Scientist: The target is thiopurine S-methyltransferase from Azotobacter vinelandii, and the site is a patch made mostly of loops and helices. The binder is an 88-residue minibinder.

Target sequence: MHEDFWQARWARDEIGFHQAQVNPYLSRHWPTLGLAPGSRVLVPLCGKSLDLAWLAGQGFAVLGVELAEKAVRDFFDEQRLIPQVDSQGVFRVYRVGSLEIRCGDFFALSAADVADCRGLYDRAALIALPTEMRERYAAHLSAILPSGCRGLLVCLDYDQTRMGGPPFAVDDHEVRRLLGTDWQVRLLEAPDVLRENWKFLQRGLDRLEERVYRLERR

Starting binder: MSELARSLEELFEMLRRIAAASGPSGDEFVFNYTIAAVWLLAAESPRPDEEEAEELRRVFRREMKRLFPDREGIEEKADEIFDFDFLR

Predicted complex (target, then binder):
Amino acid sequence: MHEDFWQARWARDEIGFHQAQVNPYLSRHWPTLGLAPGSRVLVPLCGKSLDLAWLAGQGFAVLGVELAEKAVRDFFDEQRLIPQVDSQGVFRVYRVGSLEIRCGDFFALSAADVADCRGLYDRAALIALPTEMRERYAAHLSAILPSGCRGLLVCLDYDQTRMGGPPFAVDDHEVRRLLGTDWQVRLLEAPDVLRENWKFLQRGLDRLEERVYRLERR
Amino acid sequence: MSELARSLEELFEMLRRIAAASGPSGDEFVFNYTIAAVWLLAAESPRPDEEEAEELRRVFRREMKRLFPDREGIEEKADEIFDFDFLR
């Protein structure tokens, strides 16, 4: 193809008819990471997010990892695509163009699998995990991703005594505890979005921050 | 069986393989991984009708009992995970 498959689909407005919008923190901040075109980007616990298609449409080689095969099937069905399906170790691997989703255990992903990843996008992954598992997750990311990898992390912060999660509150102290040793951690923005989130208001919260971080693997 | 309930069974097949590979020392890790994985599946799925939701709870209870036979509080976890009014 003259242009990448996903870039052409965005230009023709062929991305899903019933999709939610791309996450605005992604579209706003991803360009500021300064990643070279064609860079490989890891998206852990990716679900069926339109963000995968957006990243691929921006010219990145996307590696999604998702445990639930339904989410992977739903992603391709909603895009009206038939992926090439292969096996690679314990993963079932789905590909179209520069987008690859590996269905399987994120913790089975090795350093060799992501040796060429220069980007990381974590939205909804870290905040889905209880504390002990967050520690294992952050440790695994740090162990497999190469030095110089740059990422975007989106978390929630709220009074955990008011709501038990998931999604969990992951405040600035927790982010820095989990990642600060192996990553440079910089807060980009932290708007209070409670007014836009009626369901959280109904839980009795009086504050809900969406915290957006730039990460760089040391 | 609904598509979502079948998908939950598929997820538990994967989780059982993870549990087998982890051995007894990984029991708490696999439990937390199971809860997170099931919640993510529910969060990304269309709201089920009442019959489908009851079916999801039946599958969840059955599979959790198989995987964690001595674990208590499974109904409370189901209430947290399958709170479809909150998820949608």

Colleague: Every structure here is a model, and every effect on binding is a judgment computed from that model's interface, not a measurement.

Scientist: What happens with the binder changes Glu10 to Lys and Ile18 to Tyr in helix 1, plus Phe86 to Val in helix 4?

Colleague: That variant is predicted to be damaging, so the start remains the incumbent. Lys10 loses the salt bridge to target Arg73, while Tyr18 adds a hydrogen bond to Asp105. Phe86 lay against target Met163, Pro167, Lys199, Phe200 and Arg203; the smaller valine reaches only Pro167. The binder also shifts, and no single change can be blamed.

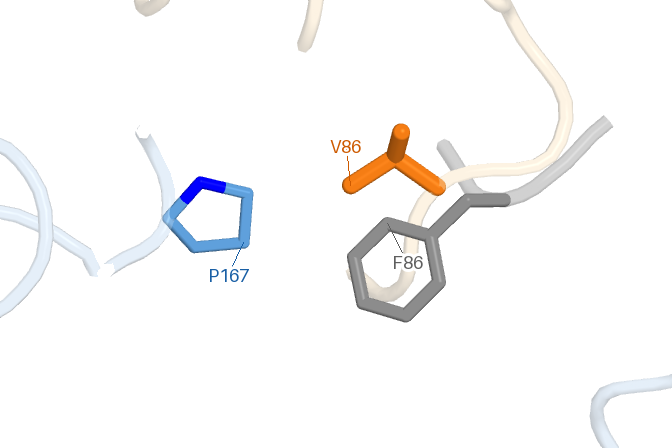
Phe86 to Val near target Pro167, with the old binder overlaid on the new pose, the old side chain gray, the new orange and target residues blue. In every panel, a dashed line is a polar contact in that particular model; the discussion ignores those that don't recur across predictions.

Scientist: And Phe84 to Gln, in helix 4?

Colleague: A predicted gain, and the new incumbent. Phenylalanine had no consistent partner, whereas glutamine hydrogen-bonds to the backbone of target Gly165. An amide probably suits this loop's exposed backbone, even though binder Asp83 loses its salt bridge to Arg203.

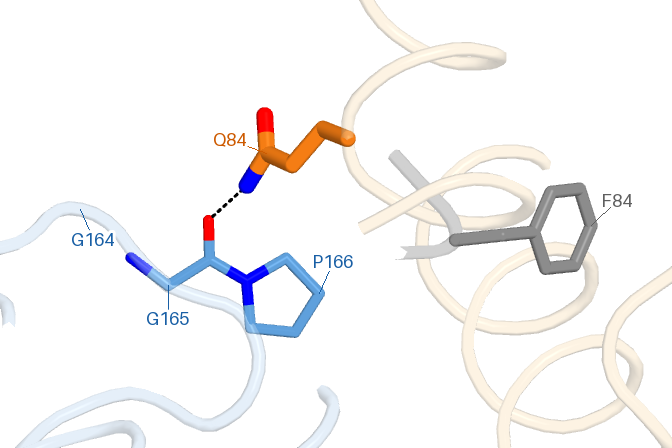
Phe84 to Gln beside target Gly164, Gly165 and Pro166, with the old binder overlaid on the new pose.

Scientist: What about Glu10 to Tyr?

Colleague: It is predicted to diminish binding sharply, and is dropped. The ring rests on target Lys70 but gives up the salt bridge to Arg73. That pairing seems to outweigh any repulsion between Glu10 and target Glu69.

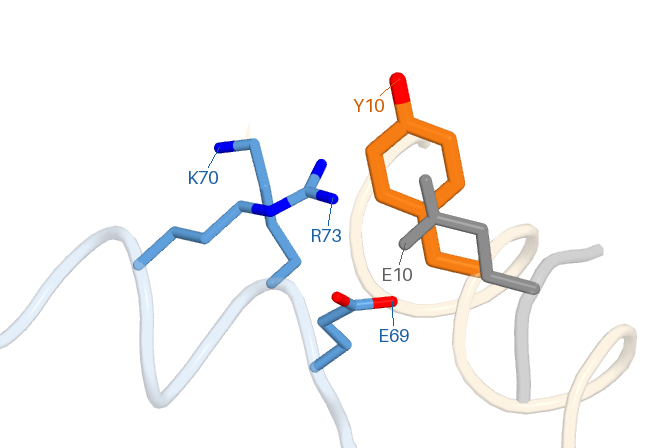
Glu10 to Tyr with target Glu69, Lys70 and Arg73.

Scientist: Suppose Met14 to Asn in helix 1 comes with Glu44 to Thr in helix 2.

Colleague: The pair is predicted to be tolerated, with no advantage, so the incumbent stands. Met14 touched target Leu67 and Gly104; asparagine keeps Leu67 and hydrogen-bonds to its backbone. Thr44 only grazes target Lys48, losing glutamate's hydrogen bonds there and its contact with Gly47. The effects may cancel, or both may be small.

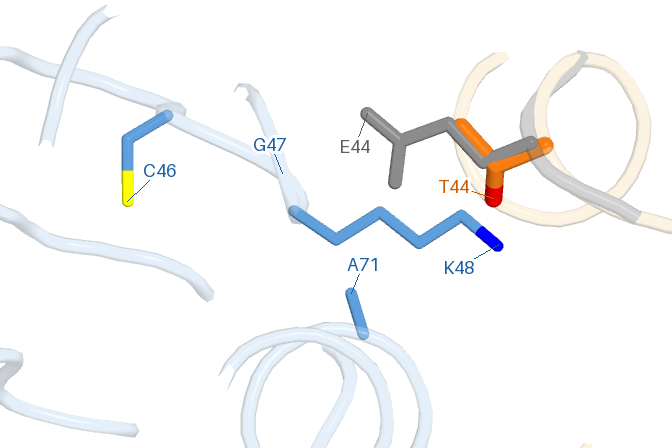
Glu44 to Thr with target Cys46, Gly47, Lys48 and Ala71.

Scientist: How about Met14 to Arg, Glu44 to Gln and, at the binder's tail, Arg88 to Asn?

Colleague: Together they are predicted to boost binding, and all three carry forward. Arg14 keeps the Leu67 contact, forms a salt bridge with target Glu69 and hydrogen-bonds to the Cys103 backbone, though it approaches Arg92. Gln44 retains a hydrogen bond to the Lys48 backbone. Asn88 removes a positive charge near target Lys199 and bonds to it through the binder's backbone. Any of these could contribute.

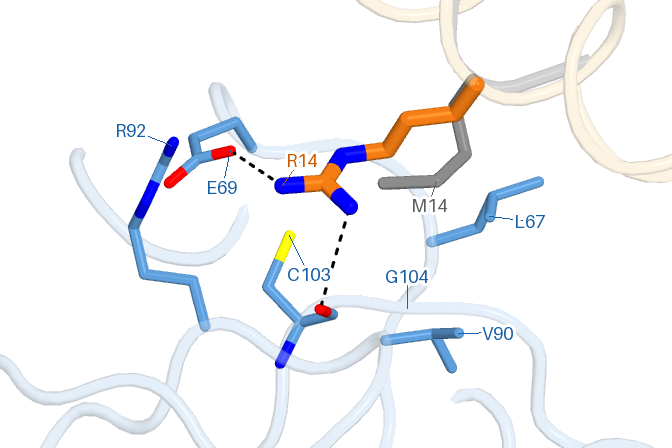
Met14 to Arg with target Leu67, Glu69, Arg92 and Cys103.

Scientist: Next, Ser7 to Gly in helix 1 and Ser45 to Asn in the loop after helix 2?

Colleague: This variant is favored by the calculation and becomes the incumbent. Glycine loses serine's hydrogen bond to target Arg73 and most of its contact with Lys70. Asn45 hydrogen-bonds to Lys70, which Ser45 only brushed. The longer reach may help, but neither change is seen alone.

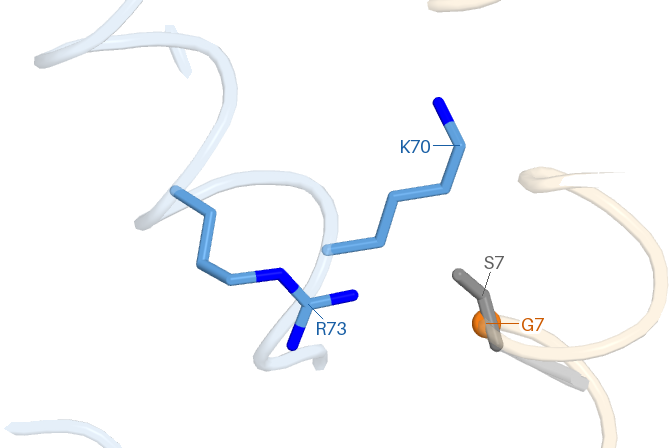
Ser7 to Gly with target Lys70 and Arg73.

Scientist: What does Asn45 to Glu do?

Colleague: It is predicted to be neutral, so asparagine stays. The hydrogen bond gives way to salt bridges with target Lys48 and Lys70, but the carboxylate also sits near Asp74, which may offset the attraction.

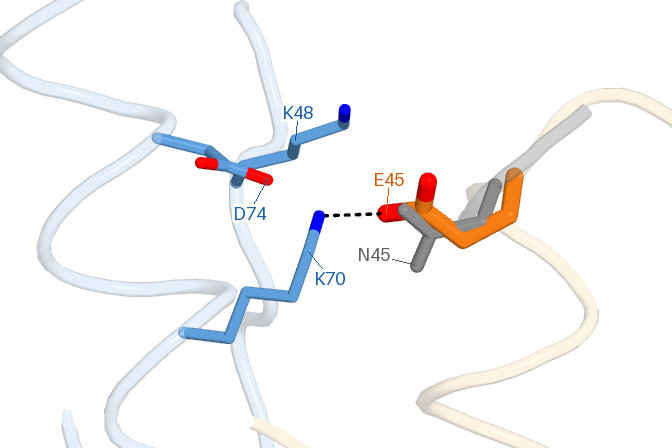
Asn45 to Glu with target Lys48, Lys70 and Asp74.

Scientist: And Asn45 to Trp?

Colleague: Predicted to be tolerated, without displacing the incumbent. Tryptophan spreads over target Lys48, Lys70, Ala71 and Asp74, hydrogen-bonding to Asp74 instead of Lys70, while binder Leu41 loses touch with Lys70. This loop position appears to accept very different side chains, with no reward for extra surface.

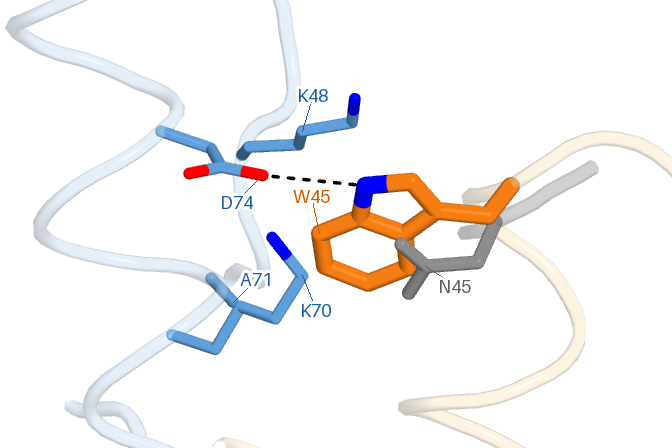
Asn45 to Trp with target Lys48, Lys70, Ala71 and Asp74.

Scientist: What of Leu4 to Asp in helix 1 with Ile35 to Pro in helix 2?

Colleague: A predicted loss, so neither is kept. Asp4 still lies against target Lys70 and adds a salt bridge. Pro35 gives up isoleucine's contact with target Pro130 and scarcely reaches Pro166, and nearby binder Asn32 and Tyr33 each lose some packing. Proline lacks the backbone hydrogen a helix uses and may disturb helix 2, though its effect isn't isolated.

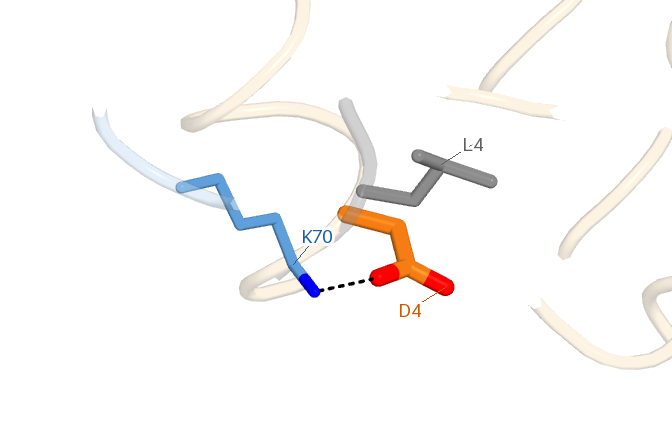
Leu4 to Asp with target Lys70.

Scientist: How does Ile18 to Met fare?

Colleague: It is disfavored by the calculation, and isoleucine remains. Isoleucine touches both target Leu67 and Asp105, but methionine keeps only Asp105. The branched, less flexible side chain probably fits this spot better.

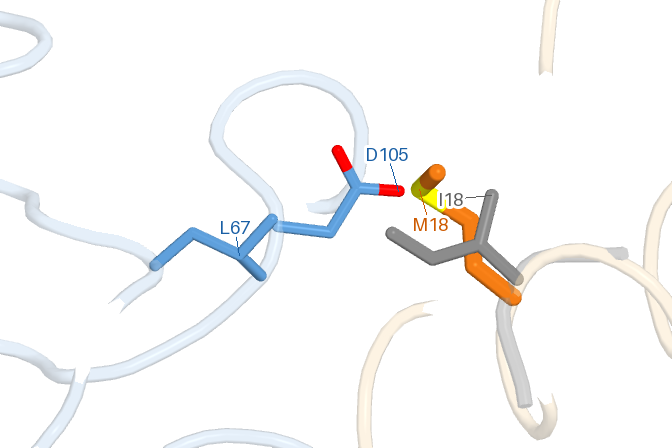
Ile18 to Met with target Leu67 and Asp105.

Scientist: Now take Arg14 to Ala, Trp39 to Tyr in helix 2, and Gln84 back to Phe.

Colleague: The combination is predicted to be tolerated, leaving the incumbent in place. Ala14 keeps target Leu67 but loses Glu69 and Cys103. Tyr39 covers Ala128, Pro166 and Pro167 as tryptophan did, without its hydrogen bond to the Pro166 backbone. Phe84 loses the bond to Gly165. The contacts don't explain why these losses cost so little.

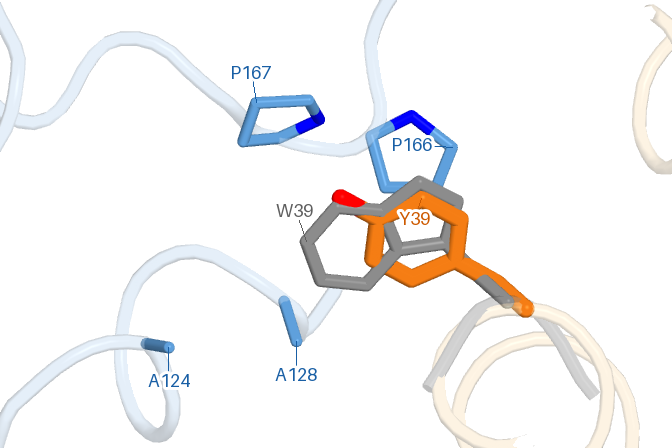
Trp39 to Tyr with target Ala124, Ala128, Pro166 and Pro167.

Scientist: And Arg14 to Thr alone?

Colleague: No predicted gain or loss, so arginine stays. Threonine touches target Leu67 without the salt bridge or the bond to Cys103, suggesting that arginine's polar contacts are dispensable.

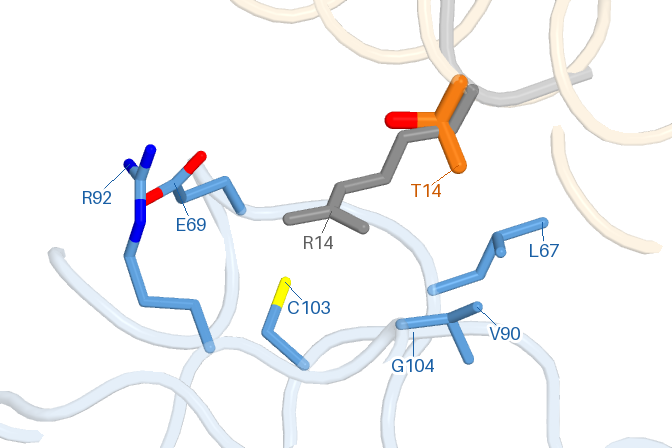
Arg14 to Thr with target Leu67, Glu69, Arg92 and Cys103.

Scientist: What about Arg14 to Lys?

Colleague: A large predicted loss, and it is discarded. The binder can't be placed reliably, so there are no trustworthy contacts to compare with arginine's. Since lysine keeps the charge, and alanine and threonine are tolerated, no simple chemical reason fits.

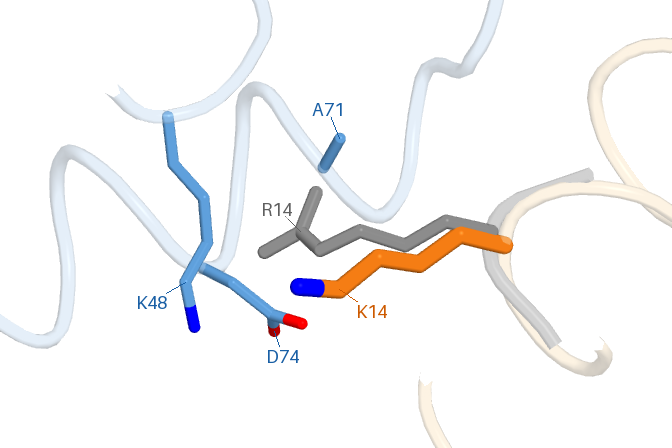
Arg14 to Lys with target Lys48, Ala71 and Asp74, with the old binder overlaid on the new pose.

Scientist: And Ser22 to Arg, in helix 1?

Colleague: It is predicted to be slightly advantageous and is kept. Serine had no lasting contact, and arginine merely comes near target Arg136, a like charge, which doesn't account for the gain.

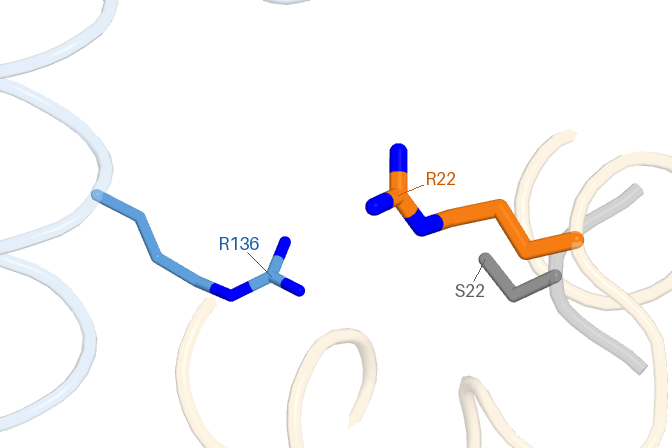
Ser22 to Arg with target Arg136.

Scientist: Which design comes out best overall?

Colleague: That last variant, which the calculation strongly favors over the start. It carries Gly7, Arg14, Arg22, Gln44, Asn45, Gln84 and Asn88.

Final binder: MSELARGLEELFERLRRIAAARGPSGDEFVFNYTIAAVWLLAAQNPRPDEEEAEELRRVFRREMKRLFPDREGIEEKADEIFDQDFLN

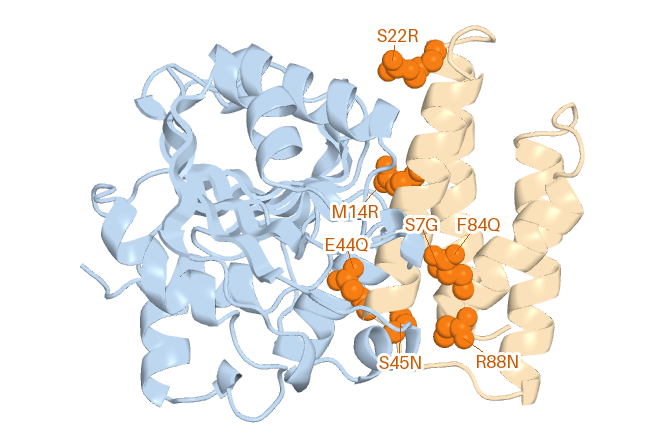
The final complex, with the target pale blue, the binder pale orange and side chains that differ from the start as orange spheres.

Scientist: So what does this target want from a binder?

Colleague: The predictions favor a hydrophobic center with polar edges. Binder Leu11, Leu15 and a branched Ile18 gather on target Leu67. Binder Phe29 and Tyr33 cover Phe107 and Met133, with Tyr33 also hydrogen-bonding to Asp105, and an aromatic at 39 lies on Ala128, Pro166 and Pro167. Of these positions, only 18 and 39 are varied here.

At the edges, they favor glutamate at binder position 10 facing target Arg73, and glutamine at 84 for the Gly165 backbone, although its reversal is tolerated alongside other changes. Amides at 44, 45 and 88 suit the target's lysines, but arrive only in combinations, and 45 is permissive. Position 14 accepts several side chains that touch Leu67. The predictions argue against lysine at 14, tyrosine at 10 and methionine at 18, and, less certainly, against proline within helix 2.